# Covering one face of a SPOR domain with a small helical protein

The surface to be covered is mostly strand, with helix residues along one side and a few loop residues between. Greasy and aromatic side chains lie there among several lysines and an arginine, so a binder meets both oily ground and positive charge. The target is a SPOR domain-containing protein from Rhodoplanes; SPOR domains are best known for binding bacterial cell-wall peptidoglycan. The binder is an 88-residue minibinder that uses its helices 1, 3 and 4 and the loop between the last two.

Every structure and every binding effect described here is computed by a predictive model, not measured at the bench.

Target sequence: MTTPVPSAAETGGYVVQLSAQKTPEEARASFRAMQSKYPSVLSDRQVLVKKKDLGAKGIYYGSQVGPFASRDSAIQLCESLKAAGGNCLVQKN

Starting binder sequence: SLREFIEWARKNFDWLKKNLEKYEREAVEILIKEFKSSRARRLLRREIRRVFSSFRGFDYGGNEDAFLYLLREQIEEALEEVREVEAQ

Co-folded model of the target and the binder:
Amino acid sequence: MTTPVPSAAETGGYVVQLSAQKTPEEARASFRAMQSKYPSVLSDRQVLVKKKDLGAKGIYYGSQVGPFASRDSAIQLCESLKAAGGNCLVQKN
Amino acid sequence: SLREFIEWARKNFDWLKKNLEKYEREAVEILIKEFKSSRARRLLRREIRRVFSSFRGFDYGGNEDAFLYLLREQIEEALEEVREVEAQ
């Protein structure tokens, strides 16, 4: 192969953030709890743990699912989760 | 301005959490002034409602700065969507 093949994870798109936690372990635990509680929405998803450095204001670790190619796809997942009793944010990746 | 709104929210975080519906209305009143078309204004109201409804039960791990960072980002992304509609 003479040209690199971009991975889907490196393109833009959107994610659905399920929680913001203080450690990566808590972000993964939060995802497992959400997945267990809402399996119809999350059973076939894998968590993405994203570190966000806010500088002097500290660090958080987001538990996310995605990426989604369109904003509407991410919104549909998040609305399904809300309809099941959960909550989430749609975030541009 | 959005910056003024977020700075106020940082100083009054507990009150913000208890009064999200009030802040949703205030955010719309501040932000709507940027837009003239009825289609853009309808979209702004819908987007701001979606953003604030998401934060009512969102698990932010007790990190107020994470909450405010995410709220600002969500509002800014909504504004980008509305600006594209107004420009059409």

The starting binder is the first reference. Each variant is compared with the current reference, and replaces it only if it is predicted to bind better.

## Helices 3 and 4 over the charged rim

Problem: Phe55Tyr adds a hydroxyl to an aromatic ring on binder helix 3, and Asp65Val swaps an acid for a greasy side chain on helix 4. What does the pair do?

Solution: Predicted affinity decreases greatly, and the reference stays. Tyr55 still lies against target Leu89, as Phe55 does, and Val65 still touches target Lys57, as Asp65 does. Nearby, binder Tyr69 loses its hydrogen bond to Lys52 and its contact with Tyr60. Valine's lack of negative charge beside Lys57 is a likely factor, though the two mutations are not separated.

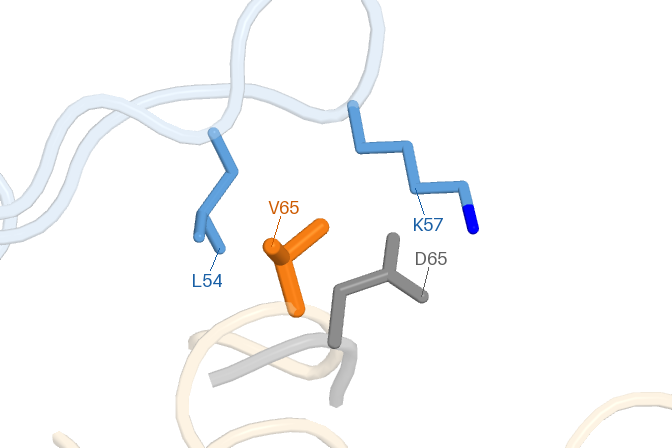
Close-up of Asp65Val near target Leu54 and Lys57, with the old side chain gray, the new one orange and the target's residues blue. Dashes in these pictures mark polar contacts in a single prediction; some don't hold up in repeat predictions, and the text doesn't count them.

Problem: Glu47Leu on helix 3 and Glu77Leu on helix 4 both replace an acid with leucine. Can the binder spare these charges?

Solution: The pair is predicted to be neutral, so the reference is unchanged. Glu47 gives up a salt bridge with target Arg71, and Leu47 finds no steady partner. Glu77 hydrogen-bonds to the backbone of Lys92 and lies along its side chain; Leu77 only grazes Val90. Meanwhile binder Glu81 forms its own salt bridge with Arg71, which may compensate.

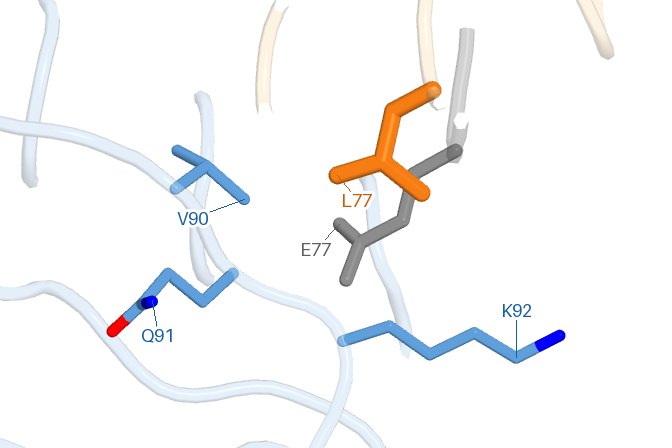
Close-up of Glu77Leu near target Val90, Gln91 and Lys92.

Problem: Arg10Lys keeps a positive charge on helix 1, while Ser54Glu puts an acid in place of a small polar residue on helix 3. Is this an improvement?

Solution: No: the variant is predicted to bind more weakly, and is dropped. Arg10 sits near the like charge of target Lys57, whereas Lys10 has no steady contact. Ser54 hydrogen-bonds to Lys82 and to the backbone of Cys88. Glu54 gains a salt bridge with Lys82 but loses the Cys88 bond and comes close to target Glu79, whose matching negative charge may cancel the benefit.

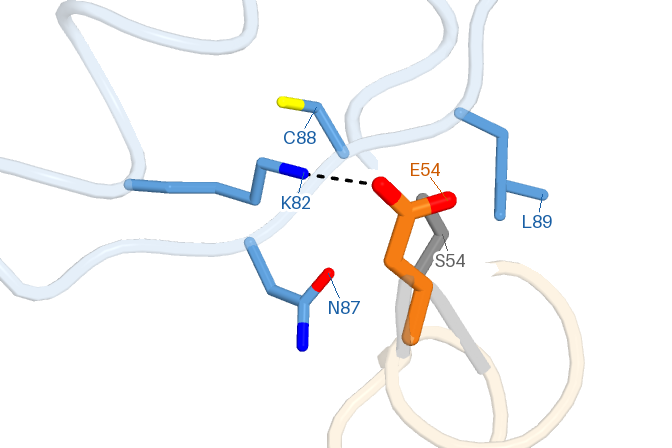
Close-up of Ser54Glu near target Lys82, Asn87, Cys88 and Leu89.

Problem: Asp65Glu lengthens one acid on helix 4, and Glu81Asp shortens another farther along. Does the length of an acid matter here?

Solution: This variant is predicted to be beneficial and becomes the new reference, carrying Glu65 and Asp81 forward. Glu65 still rests on target Lys57, and Asp81 makes a salt bridge with Arg71 where Glu81 has only surface contact. Binder Asn63 also gains a hydrogen bond to the backbone of Ile59, while Glu47 lets go of Arg71. Both mutations keep negative charge beside positive residues, which probably suits the site, but neither can claim the gain alone.

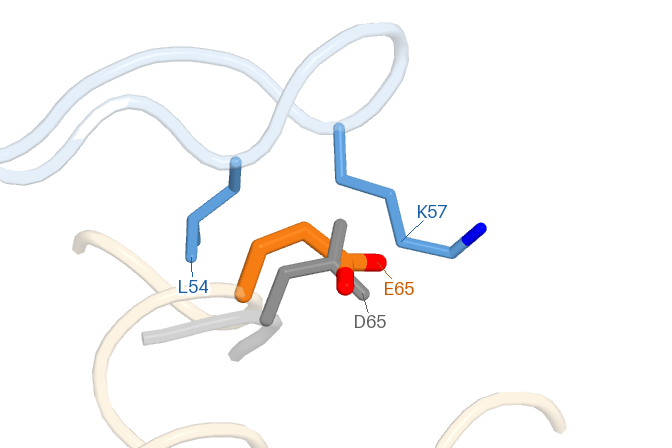
Close-up of Asp65Glu near target Leu54 and Lys57.

## Lys57, the loop and the Ala20 strand

Problem: Glu65Phe and Glu77Val, both on helix 4, trade acids for hydrophobic side chains. Does more grease help?

Solution: Predicted affinity drops sharply, and the reference holds. Phe65 still covers target Lys57, but without a charge to offer it. Glu77 makes only light contact with several residues, including Lys92; Val77 is left with a faint touch on Arg71. Binder Arg10 also comes away from Lys57, and Phe58 from Ala20. Losing negative charge near lysines is a plausible cause, shared between the two mutations.

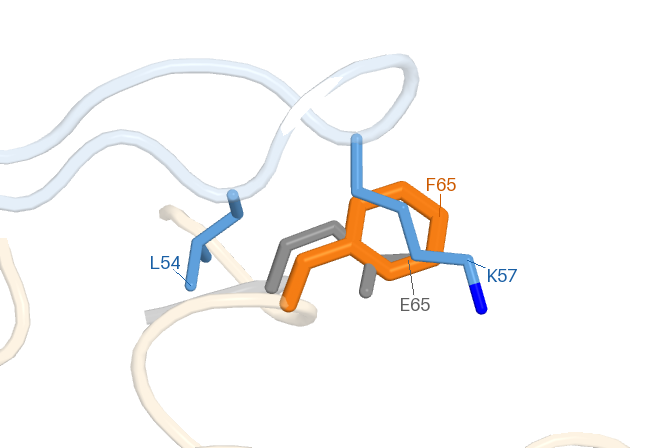
Close-up of Glu65Phe near target Leu54 and Lys57.

Problem: Arg50Gln removes a positive charge from helix 3, and Gly61Asp gives a bare loop position an acidic side chain. How does the binder fare?

Solution: It is predicted to bind more weakly, so neither mutation is kept. Arg50 lies near the like charge of target Arg71; Gln50 has no steady contact. Gly61 pairs backbone to backbone with Ala20. Asp61 loses that pairing, and although it reaches Gln21 and Lys22 and hydrogen-bonds to the Lys22 backbone, it also nears target Glu26. Repulsion between those two acids may contribute.

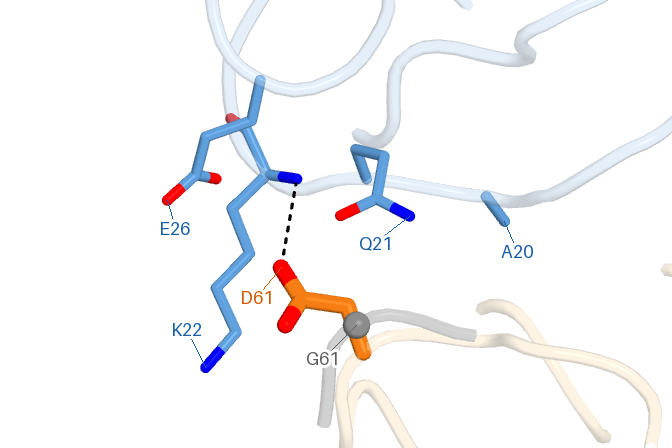
Close-up of Gly61Asp near target Ala20, Gln21, Lys22 and Glu26.

Problem: Arg10Asp reverses a charge on helix 1, and Tyr69Ile replaces an aromatic, hydroxyl-bearing side chain on helix 4 with a purely greasy one. What follows?

Solution: The variant is predicted to be strongly deleterious, and the reference remains. Arg10 lies along target Lys57 despite their like charges, while Asp10 reaches nothing steadily. Tyr69 hydrogen-bonds to Lys52 and covers Lys52, Leu54 and Tyr60; Ile69 keeps only Leu54. Isoleucine's side chain cannot hydrogen-bond, which may account for part of the loss. A new salt bridge from binder Glu73 to Lys52 does not rescue the design.

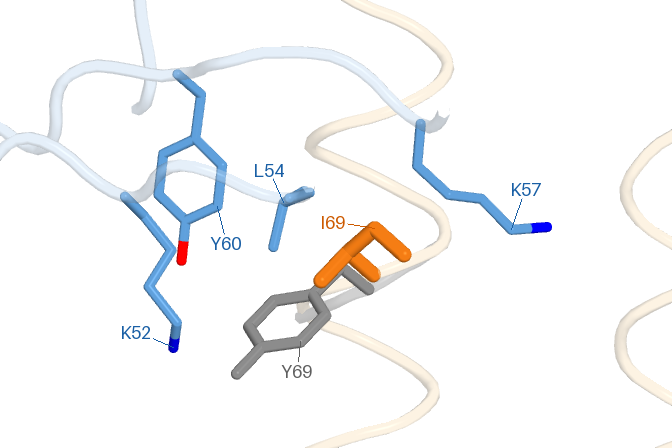
Close-up of Tyr69Ile near target Lys52, Leu54, Lys57 and Tyr60.

Problem: Glu65Phe returns, this time beside Phe55Leu, which exchanges an aromatic ring on helix 3 for a smaller hydrophobic side chain. Does the new company change its fate?

Solution: It does not; the variant is predicted to be severely harmful and is set aside. Leu55 still meets target Leu89, and Phe65 still lies on Lys57. Binder Glu47 even regains its salt bridge with Arg71, but Arg10 again leaves Lys57 and Phe58 again leaves Ala20. The missing acid at position 65 is the likelier common thread, though Phe55Leu may add to the harm.

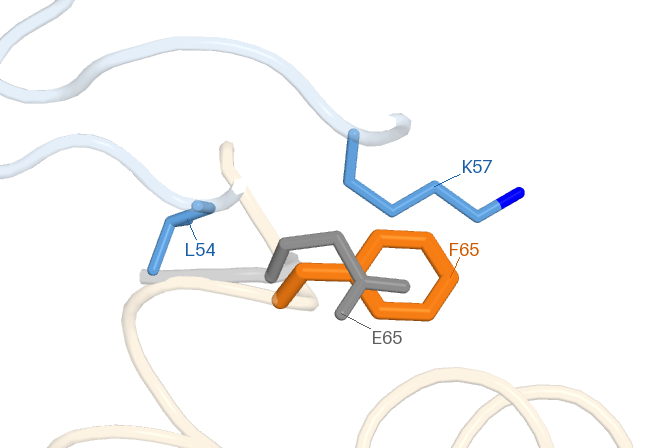
Close-up of Glu65Phe near target Leu54 and Lys57.

## The loop tip, the Ser19 edge and Lys52

Problem: Phe58Leu trims an aromatic side chain in the loop, and Asp81Leu replaces an acid on helix 4 with a greasy residue. Which way does the balance tip?

Solution: Predicted affinity increases, and Leu58 and Leu81 join the reference. Phe58 spreads over target Gln17, Leu18, Ser19, Ala20 and Leu89; Leu58 keeps only Leu89, so its own contacts do not explain the gain. Asp81 loses a salt bridge with Arg71, but Leu81 lies against that residue while binder Glu47 takes up the salt bridge. That handover may keep Arg71 satisfied. Ser54 also regains its hydrogen bond to the Cys88 backbone.

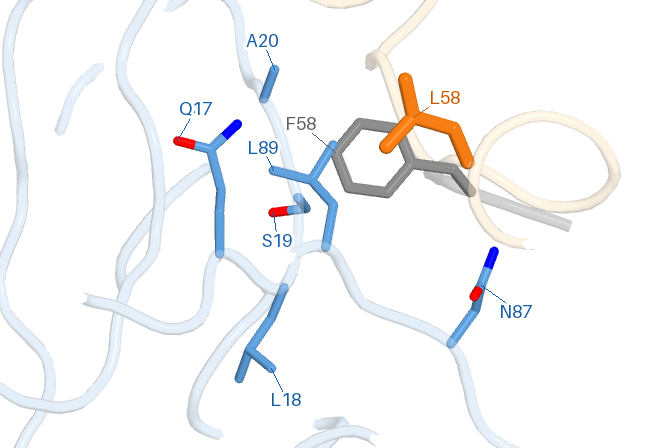
Close-up of Phe58Leu near target Gln17, Leu18, Ser19, Ala20, Asn87 and Leu89.

Problem: Asp59Asn removes a charge in the loop but keeps a similar size, and Val82Ala trims a helix 4 side chain. Does either matter?

Solution: Together they are predicted to be harmless but no better, so the reference stands. Asn59 keeps every contact of Asp59: it touches target Ser19, pairs through the backbone with Ala20 and hydrogen-bonds to Gln21. Position 82 has no steady contact before or after. The neutral result fits a loop position that needs polarity more than charge.

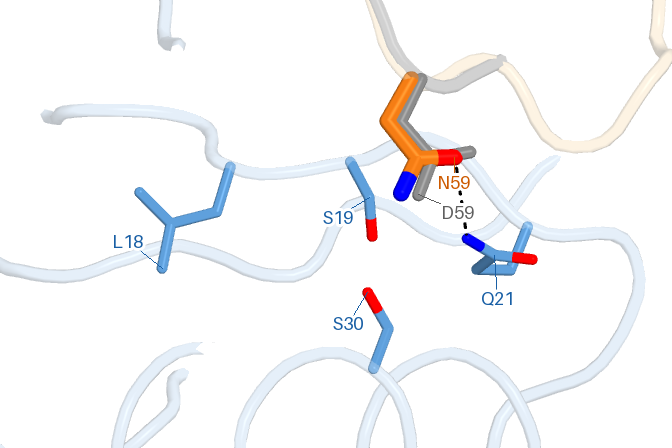
Close-up of Asp59Asn near target Leu18, Ser19, Gln21 and Ser30.

Problem: Glu4Asp shortens an acid on helix 1, and Tyr69Asp replaces the helix 4 tyrosine with a small acid. Can an acid do the tyrosine's work?

Solution: The variant is predicted to bind about as tightly as the reference, which is kept. Position 4 makes no steady contact either way. Tyr69's hydrogen bond to target Lys52 gives way to a salt bridge from Asp69, which also hydrogen-bonds to Tyr60 and still touches Leu54. Opposite charges at Lys52 plausibly make up for the lost aromatic surface.

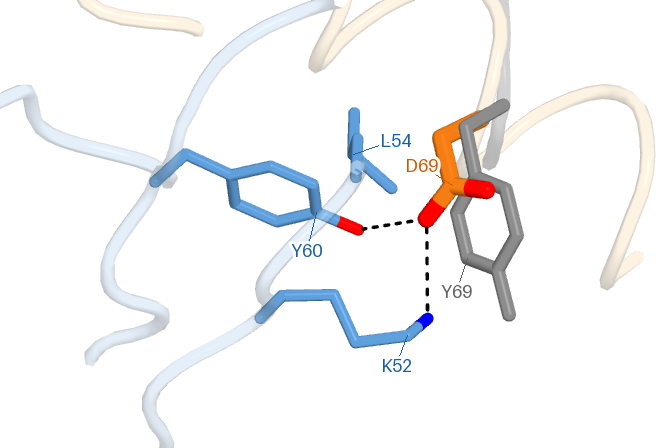
Close-up of Tyr69Asp near target Lys52, Leu54 and Tyr60.

Problem: Leu58Phe restores the loop's original aromatic residue, now alongside Tyr69Asp. Does the larger ring add anything?

Solution: No change is predicted, and the reference keeps its place. Phe58 again spreads widely, over target Gln17, Leu18, Ser19, Cys88 and Leu89, where Leu58 meets Leu89 alone. Asp69 makes the same salt bridge with Lys52. In exchange, Ser54 loses its bond to the Cys88 backbone and Gly57 its backbone bond to Asn87, which may offset the wider coverage.

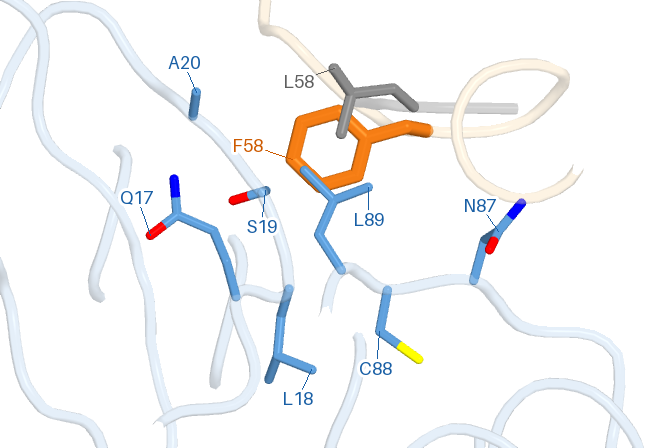
Close-up of Leu58Phe near target Gln17, Leu18, Ser19, Ala20, Asn87, Cys88 and Leu89.

## From Lys92 across to Tyr60 and Ile75

Problem: Leu43Val trims a helix 3 side chain, and Glu77Asp shortens an acid on helix 4. Is the shorter reach costly?

Solution: The pair is predicted to be neutral and is not adopted. Position 43 has no steady target contact with either residue. Glu77 lies along target Lys92, while Asp77 only just reaches it, and binder Leu81 loses its hold on Arg71. Asp77 still carries a negative charge near Lys92, which may be enough.

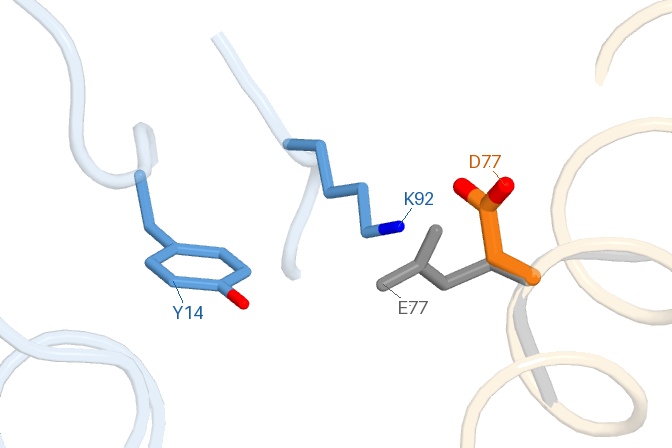
Close-up of Glu77Asp near target Tyr14 and Lys92.

Problem: Asp59Asn and Tyr69Asp now appear together, one removing an acid from the loop and the other adding one to helix 4. Do they build on each other?

Solution: Predicted affinity is essentially unchanged, leaving the reference in place. Asn59 repeats the contacts of Asp59 with target Ser19, Ala20 and Gln21. Asp69 again trades the tyrosine's hydrogen bond for a salt bridge with Lys52, joined there by binder Glu73. Both positions appear to accept a second polar option, with no added benefit.

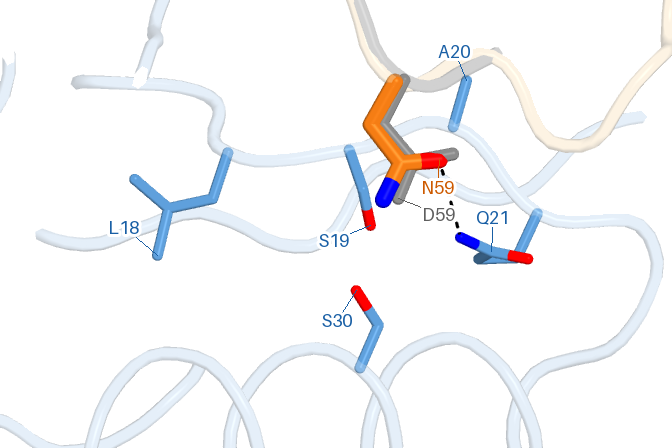
Close-up of Asp59Asn near target Leu18, Ser19, Ala20, Gln21 and Ser30.

Problem: Tyr69Asp is paired with Glu77Asp, giving helix 4 two short acids. Does the helix keep its grip?

Solution: It seems to, since the variant is predicted to be neutral, and the reference does not move. Asp69 holds target Lys52 by charge, and Asp77 hardly meets Lys92. Binder Glu80, however, forms a salt bridge with Lys92, which may cover for the shortened neighbor.

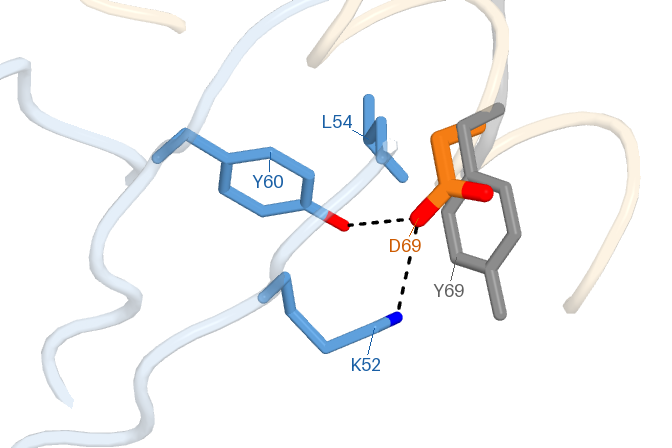
Close-up of Tyr69Asp near target Lys52, Leu54 and Tyr60.

Problem: Glu47Leu removes an acid from helix 3, and Ala66Met puts a long side chain where helix 4 has a very small one. Is there room?

Solution: Predicted affinity falls steeply, and the reference survives. The model cannot place this variant reliably, so its new contacts cannot be read. In the reference, Glu47 holds target Arg71 by a salt bridge and Ala66 sits against Tyr60. Methionine may be too bulky there, but the lost acid could also contribute.

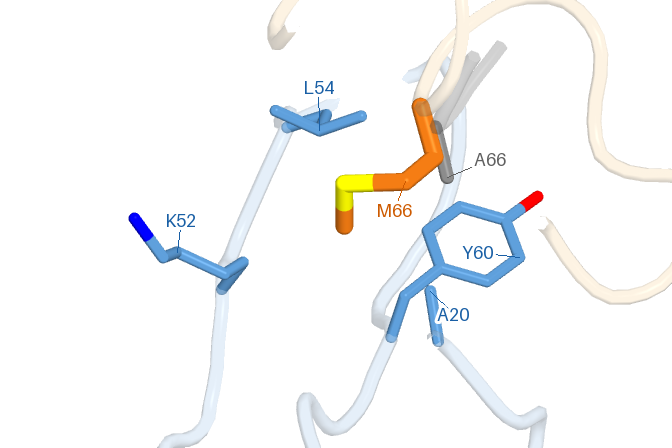
Close-up of Ala66Met near target Ala20, Lys52, Leu54 and Tyr60.

Problem: Arg50Phe makes a charged helix 3 position aromatic, and Asn63Val makes a polar loop position greasy. Does the target reward it?

Solution: The variant is predicted to be harmful, and the reference is retained. Arg50 touches target Ile75 and bonds by charge to Glu79, though it also lies near Arg71. Phe50 meets Ile75 and Val90 but cannot form the salt bridge. Asn63 hydrogen-bonds to the Ile59 backbone; Val63 loses this and rests on Lys22. Lost polar partners probably outweigh the new greasy contact.

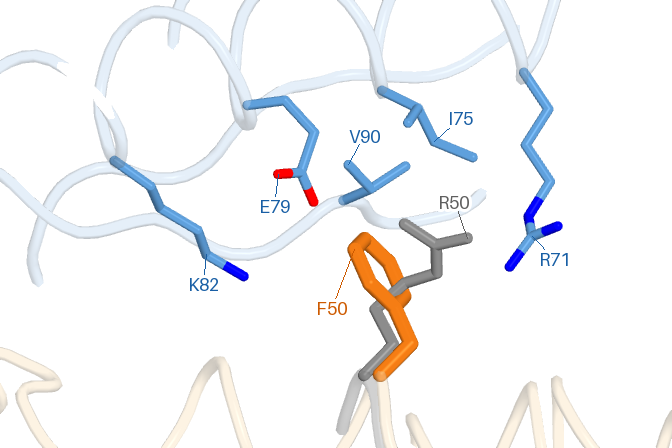
Close-up of Arg50Phe near target Arg71, Ile75, Glu79, Lys82 and Val90.

## The whole interface

The last reference is the best design overall. It differs from the starting binder by Phe58Leu, Asp65Glu and Glu81Leu, and is predicted to bind far more tightly.

Final binder sequence: SLREFIEWARKNFDWLKKNLEKYEREAVEILIKEFKSSRARRLLRREIRRVFSSFRGLDYGGNEEAFLYLLREQIEEALELVREVEAQ

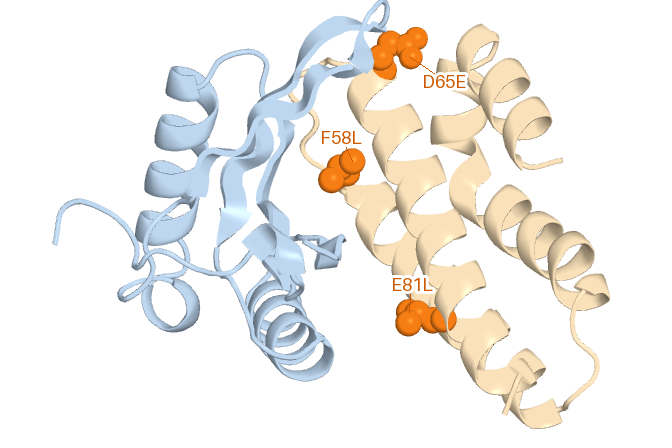
The whole final complex, with the target pale blue, the binder pale orange and the side chains that differ from the start shown as orange spheres.

What does this target want from a binder? On helix 4, the predictions favor an acid at position 65 beside target Lys57, with glutamate in the best design; valine and phenylalanine there appear only in much weaker variants. Position 69 favors a side chain that can engage Lys52, either tyrosine or aspartate, and isoleucine looks risky. Position 66 is best left small against Tyr60, though that rests on one paired variant. Position 81 can serve Arg71 by charge or by leucine's surface, especially while Glu47 supplies a salt bridge.

In the loop, position 59 favors a polar residue, aspartate or asparagine, and position 58 accepts leucine or phenylalanine. Keeping Gly61 for its pairing with Ala20 and Asn63 for its bond to Ile59 is the safer choice. On helix 3, the predictions favor keeping Ser54, Phe55 and Arg50, although their replacements were always tested in company. The main thing to avoid is giving up charge or hydrogen bonding beside the target's lysines merely to add grease.